Biochemist: The target is the PRD domain of the Bacillus subtilis transcriptional regulator ManR.

Target sequence: KFLHYEVDFVTKEIKSLQKKHSLYFTDETFESLLLHTLLMVRRIKMKQPISLSPKEMAAVKKKKEYQWTFACLQRLEPVFAIRFPEEEAVYLTLHILGGKVRYPLQ

Starting nanobody, numbered sequentially: QLQLVESGGGLVQAGGSLRLSCTASGFGYRMGWFRQGPGKEREFVASINVADGITYYADSVKGRFTISRDNAKNTLYLQMNSLKSEDTAVYYCATRALDLPYPGSEEVYLYWGKGTRVTVSS

Every structure and binding effect we discuss is a computational prediction, not a measurement.

Is the nanobody double mutation A97V and L98V tolerated without loss of affinity?

Structural biologist: Yes, predicted affinity is about unchanged, so the starting design remains the current lead. Its A97 only grazes target E56, while its L98 rests against target L52 and Y91. The mutant has no reliable pose, so I cannot say what either valine touches.

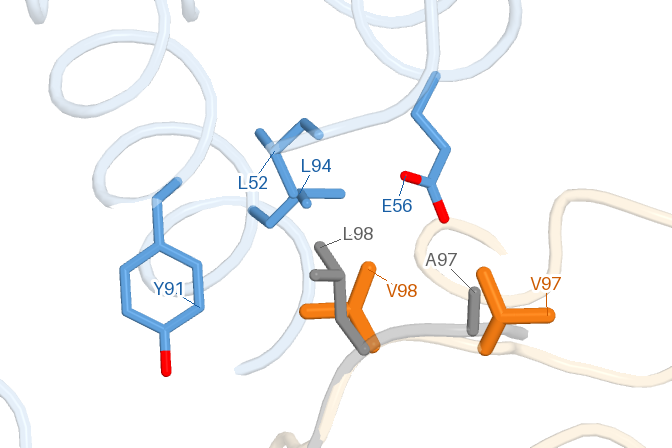
A97V and L98V near target L52, E56, Y91 and L94, with old side chains gray, new ones orange and target residues blue. Here and below, any dashes link polar atoms that lie close in one sampled model; the description keeps to bonds found in a majority of the models.

Biochemist: Give me a call on P101L with S105W: keep, cut, or indifferent?

Structural biologist: Cut; predicted binding worsens. In the current lead, P101 brushes target H95 and S105 sits against target G98. Tryptophan may be too bulky there, or losing proline may loosen the loop, but the mutant's placement is too uncertain to tell.

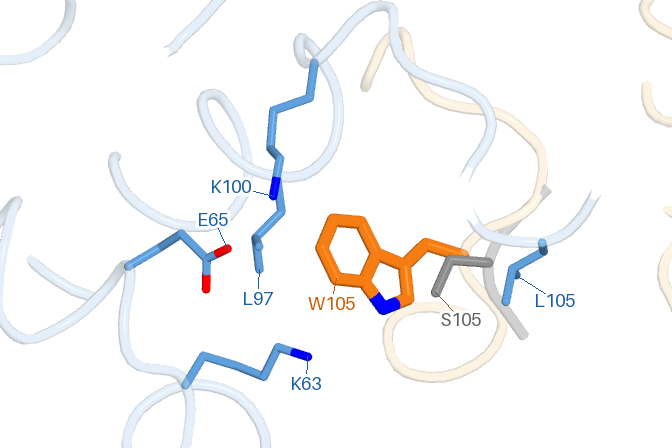
S105W with target K63, E65, L97 and K100, the old binder superimposed on the new pose.

Biochemist: After L100G and Y102T, does binding go down?

Structural biologist: Yes, it is predicted to fall. Binder L100 lies against target Y91, L94 and H95. Binder Y102 hydrogen-bonds to both the backbone and side chain of target H95, and covers that residue, G98 and G99. No dependable pose emerges, but glycine and threonine presumably cannot fill the same space.

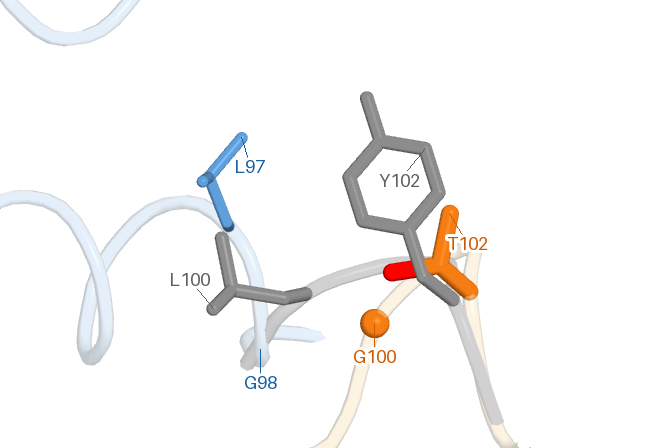
L100G and Y102T with target L97 and G98, the old binder superimposed on the new pose.

Biochemist: Are L98H and V108Y tolerated together?

Structural biologist: No, modelled affinity drops. Both replace aliphatic side chains on a hydrophobic surface: binder L98 meets target L52 and Y91, and binder V108 meets target L94. Histidine's polarity or tyrosine's size could be responsible, though there is no trustworthy pose to check.

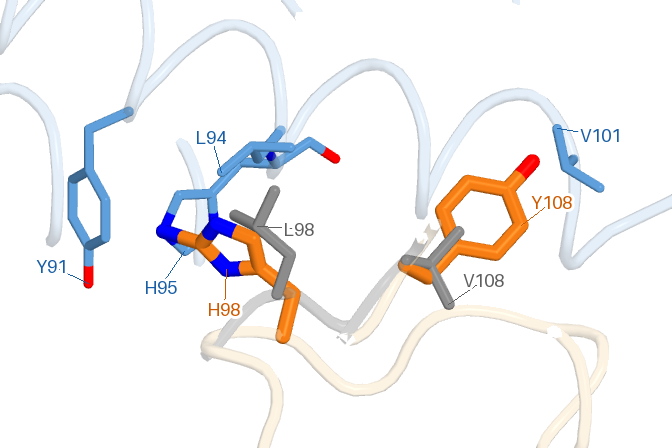
L98H and V108Y with target Y91, L94, H95 and V101, the old binder superimposed on the new pose.

Biochemist: What is your call on S105N alone?

Structural biologist: Indifferent; predicted binding is flat, and the current lead stands. Asparagine keeps serine's contact with target G98 and adds hydrogen bonds to the backbone of target L97 and G98. However, binder Y102 loses its bond to the target H95 side chain, which may offset the gain.

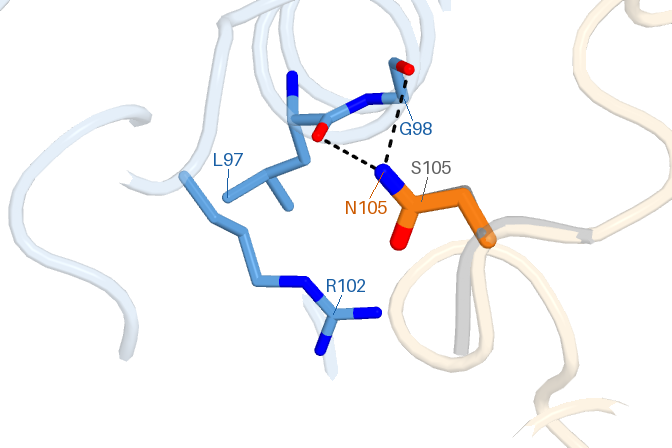
S105N beside target L97, G98 and R102.

Biochemist: Does binding fall with R96Q and A97V?

Structural biologist: No, predicted binding rises sharply, and this mutant becomes the current lead. Valine settles against target E56, which alanine hardly reaches. Binder position 96 has no stable target contact as either arginine or glutamine, although removing a charge could affect the loop indirectly. I cannot credit either mutation alone, and one added contact hardly explains so large a gain.

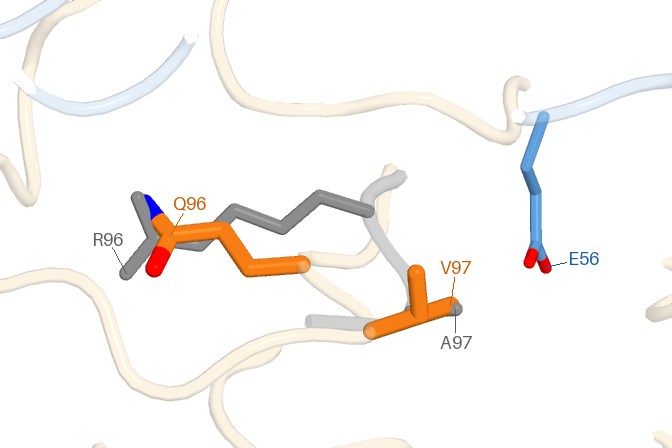
R96Q and A97V with target E56.

Biochemist: Does that new lead tolerate V97L with E106P?

Structural biologist: No, it loses predicted affinity. Leucine still touches target E56, and binder position 106 has no lasting contact either way. The losses lie nearby: binder S105 leaves target G98, binder V108 leaves target L94, and binder E107 loses a salt bridge to target K63. Proline may be distorting that stretch, though its effect is not isolated.

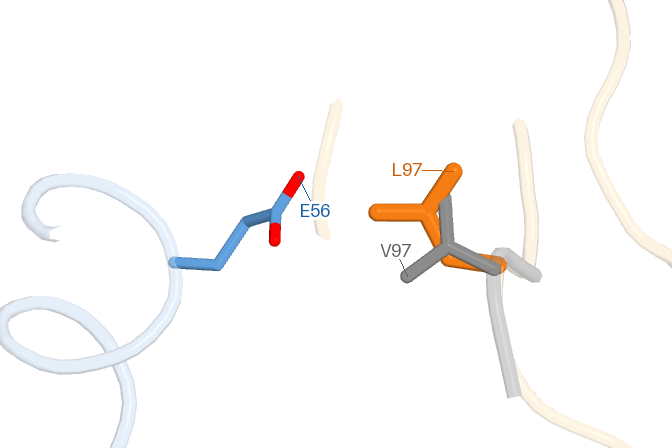
V97L beside target E56.

Biochemist: Keep, cut, or indifferent on D99P, G104R and S105N together?

Structural biologist: Keep; computed binding improves slightly, and all three join the current lead. Proline preserves aspartate's backbone hydrogen bond to target Y91, while arginine, like the glycine before it, finds no steady partner. Asparagine again bonds to the backbone of target L97 and G98, while binder V108 eases off target L94. S105N alone is neutral in the starting design, so the gain may depend on its companions or the newer background.

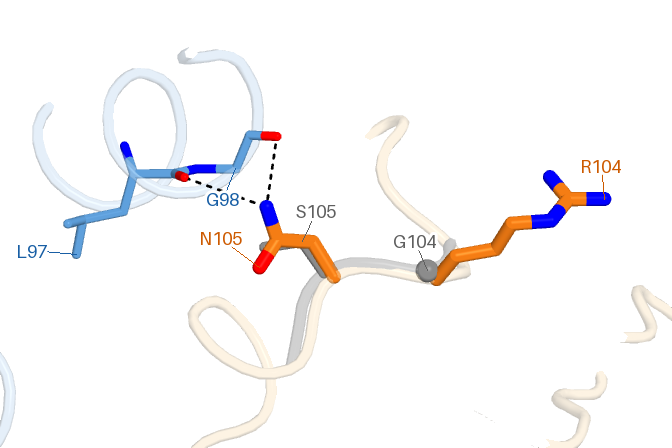
G104R and S105N with target L97 and G98.

Biochemist: With L98A and L100M, does binding go down?

Structural biologist: Yes, steeply in the prediction, and the mutant cannot be placed reliably. The two binder leucines together cover target L52, Y91, L94 and H95. Alanine is much shorter and methionine more flexible, so I suspect the pair spoils a close hydrophobic fit around target Y91.

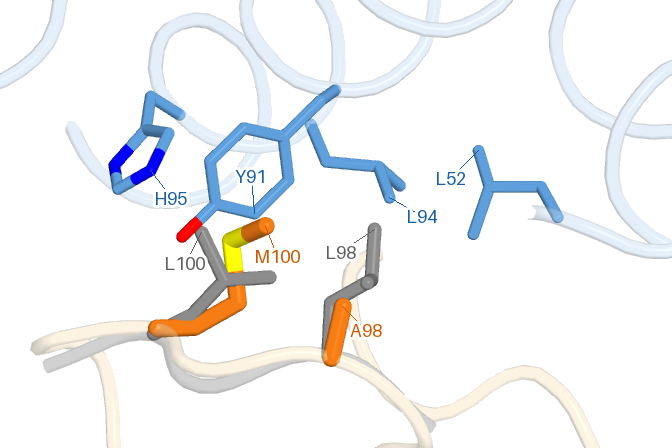
L98A and L100M near target L52, Y91, L94 and H95.

Biochemist: Is L98V tolerated by itself?

Structural biologist: Yes, with expected affinity about unchanged, so the current lead keeps leucine. Valine holds target Y91 but no longer reaches target L52. Elsewhere, binder V108 gains contact with target L94 and L97, while binder Y102 loses its bond to the target H95 side chain. These shifts may roughly cancel.

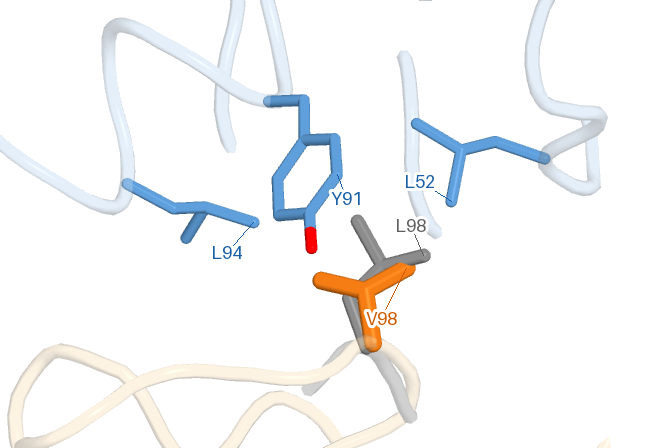
L98V near target L52, Y91 and L94.

Biochemist: Give me a call on N49K.

Structural biologist: Keep; predicted binding edges up, making this the current lead. Neither asparagine nor lysine makes a persistent target contact from this position, which lies outside the binder's main binding loop. The contacts do not explain the small gain.

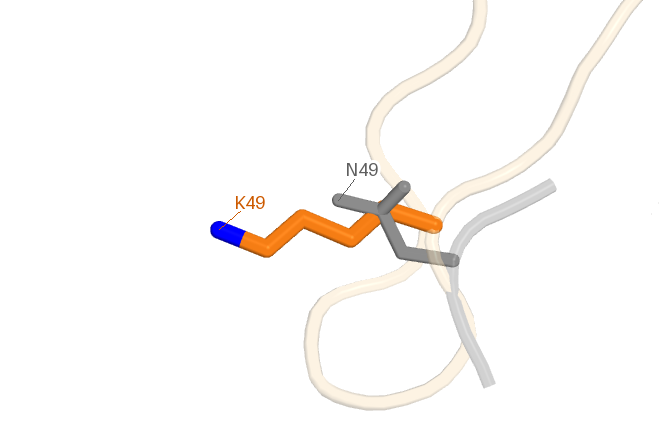
N49K, with no target residue close enough to be drawn.

Biochemist: Does binding drop after L110K?

Structural biologist: Yes, the predicted drop is large. Binder L110 nestles among target E56, V60 and L94. Lysine might seem a good partner for the glutamate, but the other two neighbours are hydrophobic, and burying a charge against them is probably costly. That is an inference, since the mutant has no convincing pose.

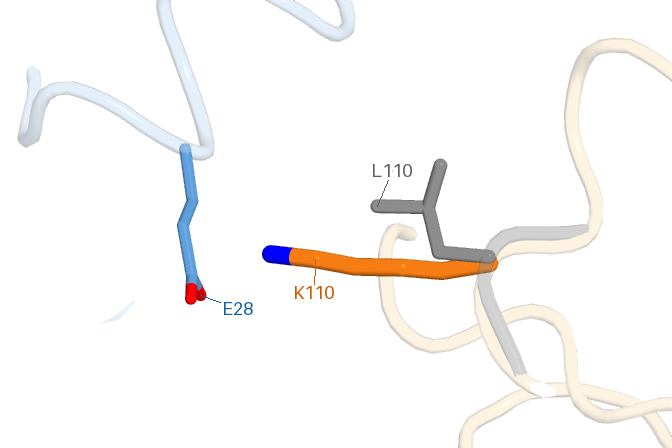
L110K with target E28, the old binder superimposed on the new pose.

Biochemist: Can the binder take L98M, E106S and V108Y without losing affinity?

Structural biologist: No, computed affinity falls a long way, and the pose is uncertain. In the current lead, L98 contacts target L52 and Y91, E106 has no steady partner, and V108 only skims target L94 and G98. Both mutants containing V108Y fare worse, hinting at too little room for tyrosine, but both also change binder L98.

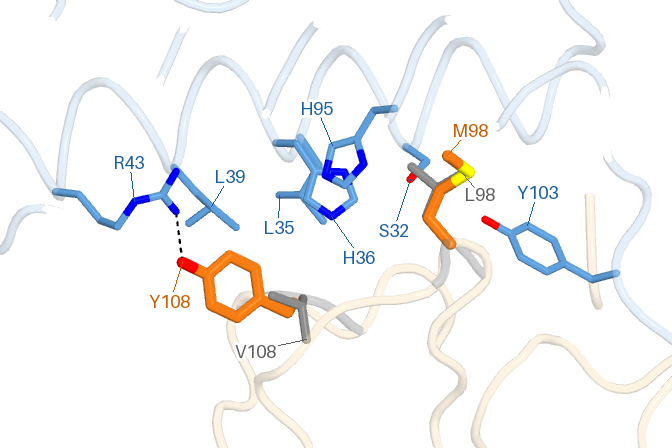
L98M and V108Y with target S32, L35, H36 and H95, the old binder superimposed on the new pose.

Biochemist: And V97T with L98V: keep, cut, or indifferent?

Structural biologist: Cut; modelled binding weakens. Threonine hydrogen-bonds to target E56, which V97 only brushes in the current lead. Binder V98 touches target Y91 and L94 rather than L52 and Y91, and binder E107 gains a salt bridge to target K100. But target Y91 loses its bond to binder P99 and its contact with binder L100, and binder Q1 leaves target K55. The new polar contacts apparently cannot repay those losses.

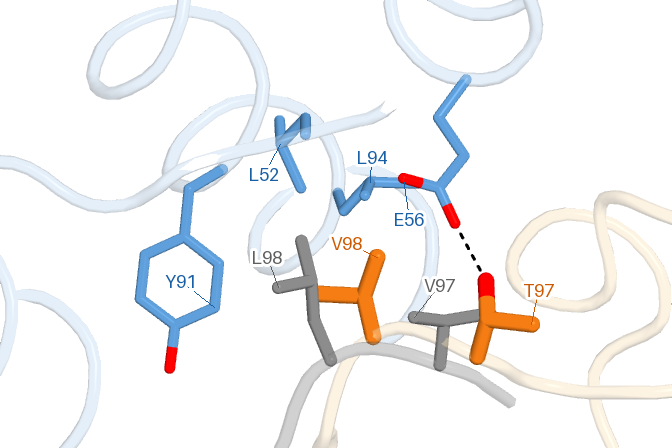
V97T and L98V near target L52, E56, Y91 and L94.

Biochemist: Does L98Q lower binding?

Structural biologist: Yes, the prediction is weaker binding. Glutamine retains leucine's contacts with target L52 and Y91 and adds a hydrogen bond to target E56. Yet target H95 loses its contact with binder P101 and its side-chain bond to binder Y102, and binder Q1 parts from target K55. A polar amide probably suits this greasy patch less well and may shift the loop.

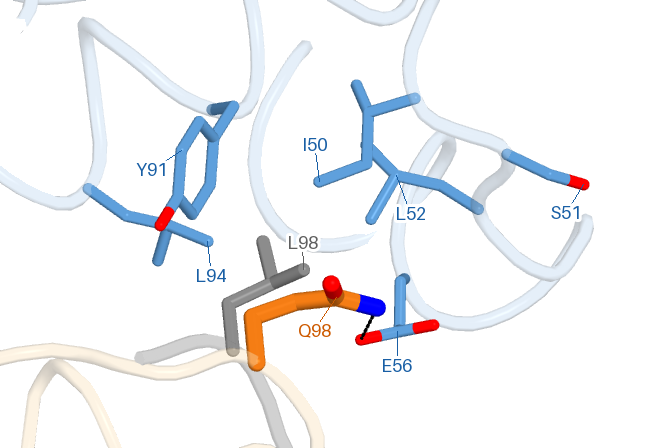
L98Q among target I50, S51, L52, E56, Y91 and L94.

Biochemist: Are A51K, P99S and Y102F tolerated together?

Structural biologist: No, predicted affinity declines. Binder position 51 has no stable contact before or after, and serine preserves the backbone bond to target Y91. Phenylalanine still covers target H95, G98 and G99, but lacks the hydroxyl, and both hydrogen bonds to H95 disappear. Binder N105 also loses its bond to target L97 and its packing against G98, and binder E107 leaves target L97. The missing hydroxyl is a plausible cause, but the other mutations could contribute.

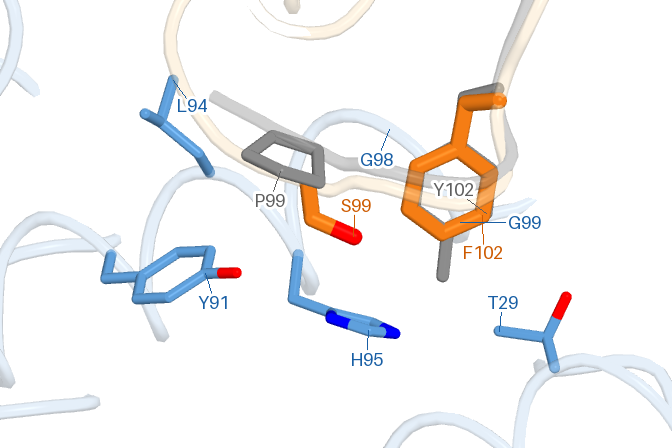
P99S and Y102F near target Y91, L94, H95, G98 and G99.

Biochemist: Which design comes out best overall?

Structural biologist: The one carrying N49K, R96Q, A97V, D99P, G104R and S105N. Its predicted binding is far better than the starting nanobody's, and its interface is modelled with confidence.

Final sequence: QLQLVESGGGLVQAGGSLRLSCTASGFGYRMGWFRQGPGKEREFVASIKVADGITYYADSVKGRFTISRDNAKNTLYLQMNSLKSEDTAVYYCATQVLPLPYPRNEEVYLYWGKGTRVTVSS

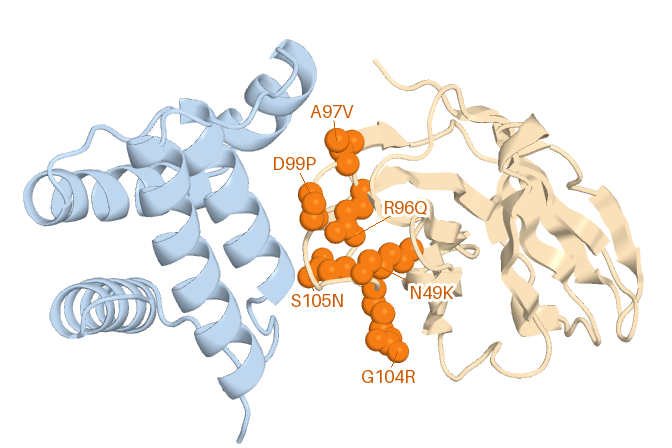
The whole final complex, with the target pale blue, the binder pale orange and side chains that differ from the start as orange spheres.

Biochemist: So what does this target want from a binder?

Structural biologist: The predictions favor a loop that lays hydrophobic side chains along the target helix bearing Y91, L94 and H95. Binder leucines 98, 100 and 110 supply that surface, also reaching target L52 and V60. Binder position 98 accepts valine as a single change, but does worse with glutamine.

Around that core, they favor binder Y102 hydrogen-bonding to target H95, and a backbone at binder position 99 that bonds to target Y91. Binder N105 bonds to the target backbone at L97 and G98, though serine does about as well. Binder Y111 bonds to target S53 and E56, but no mutant tests it. Glutamine at binder position 96 paired with valine at 97 gives the largest predicted gain.

The predictions argue against lysine at binder position 110 and, less cleanly because the mutations come in groups, against bulky aromatics at 105 or 108, stripping back the side chains at 98 or 100, and removing the hydroxyl at 102. They also disfavor mutants that gain a hydrogen bond to target E56 while loosening the hold on target Y91 or H95.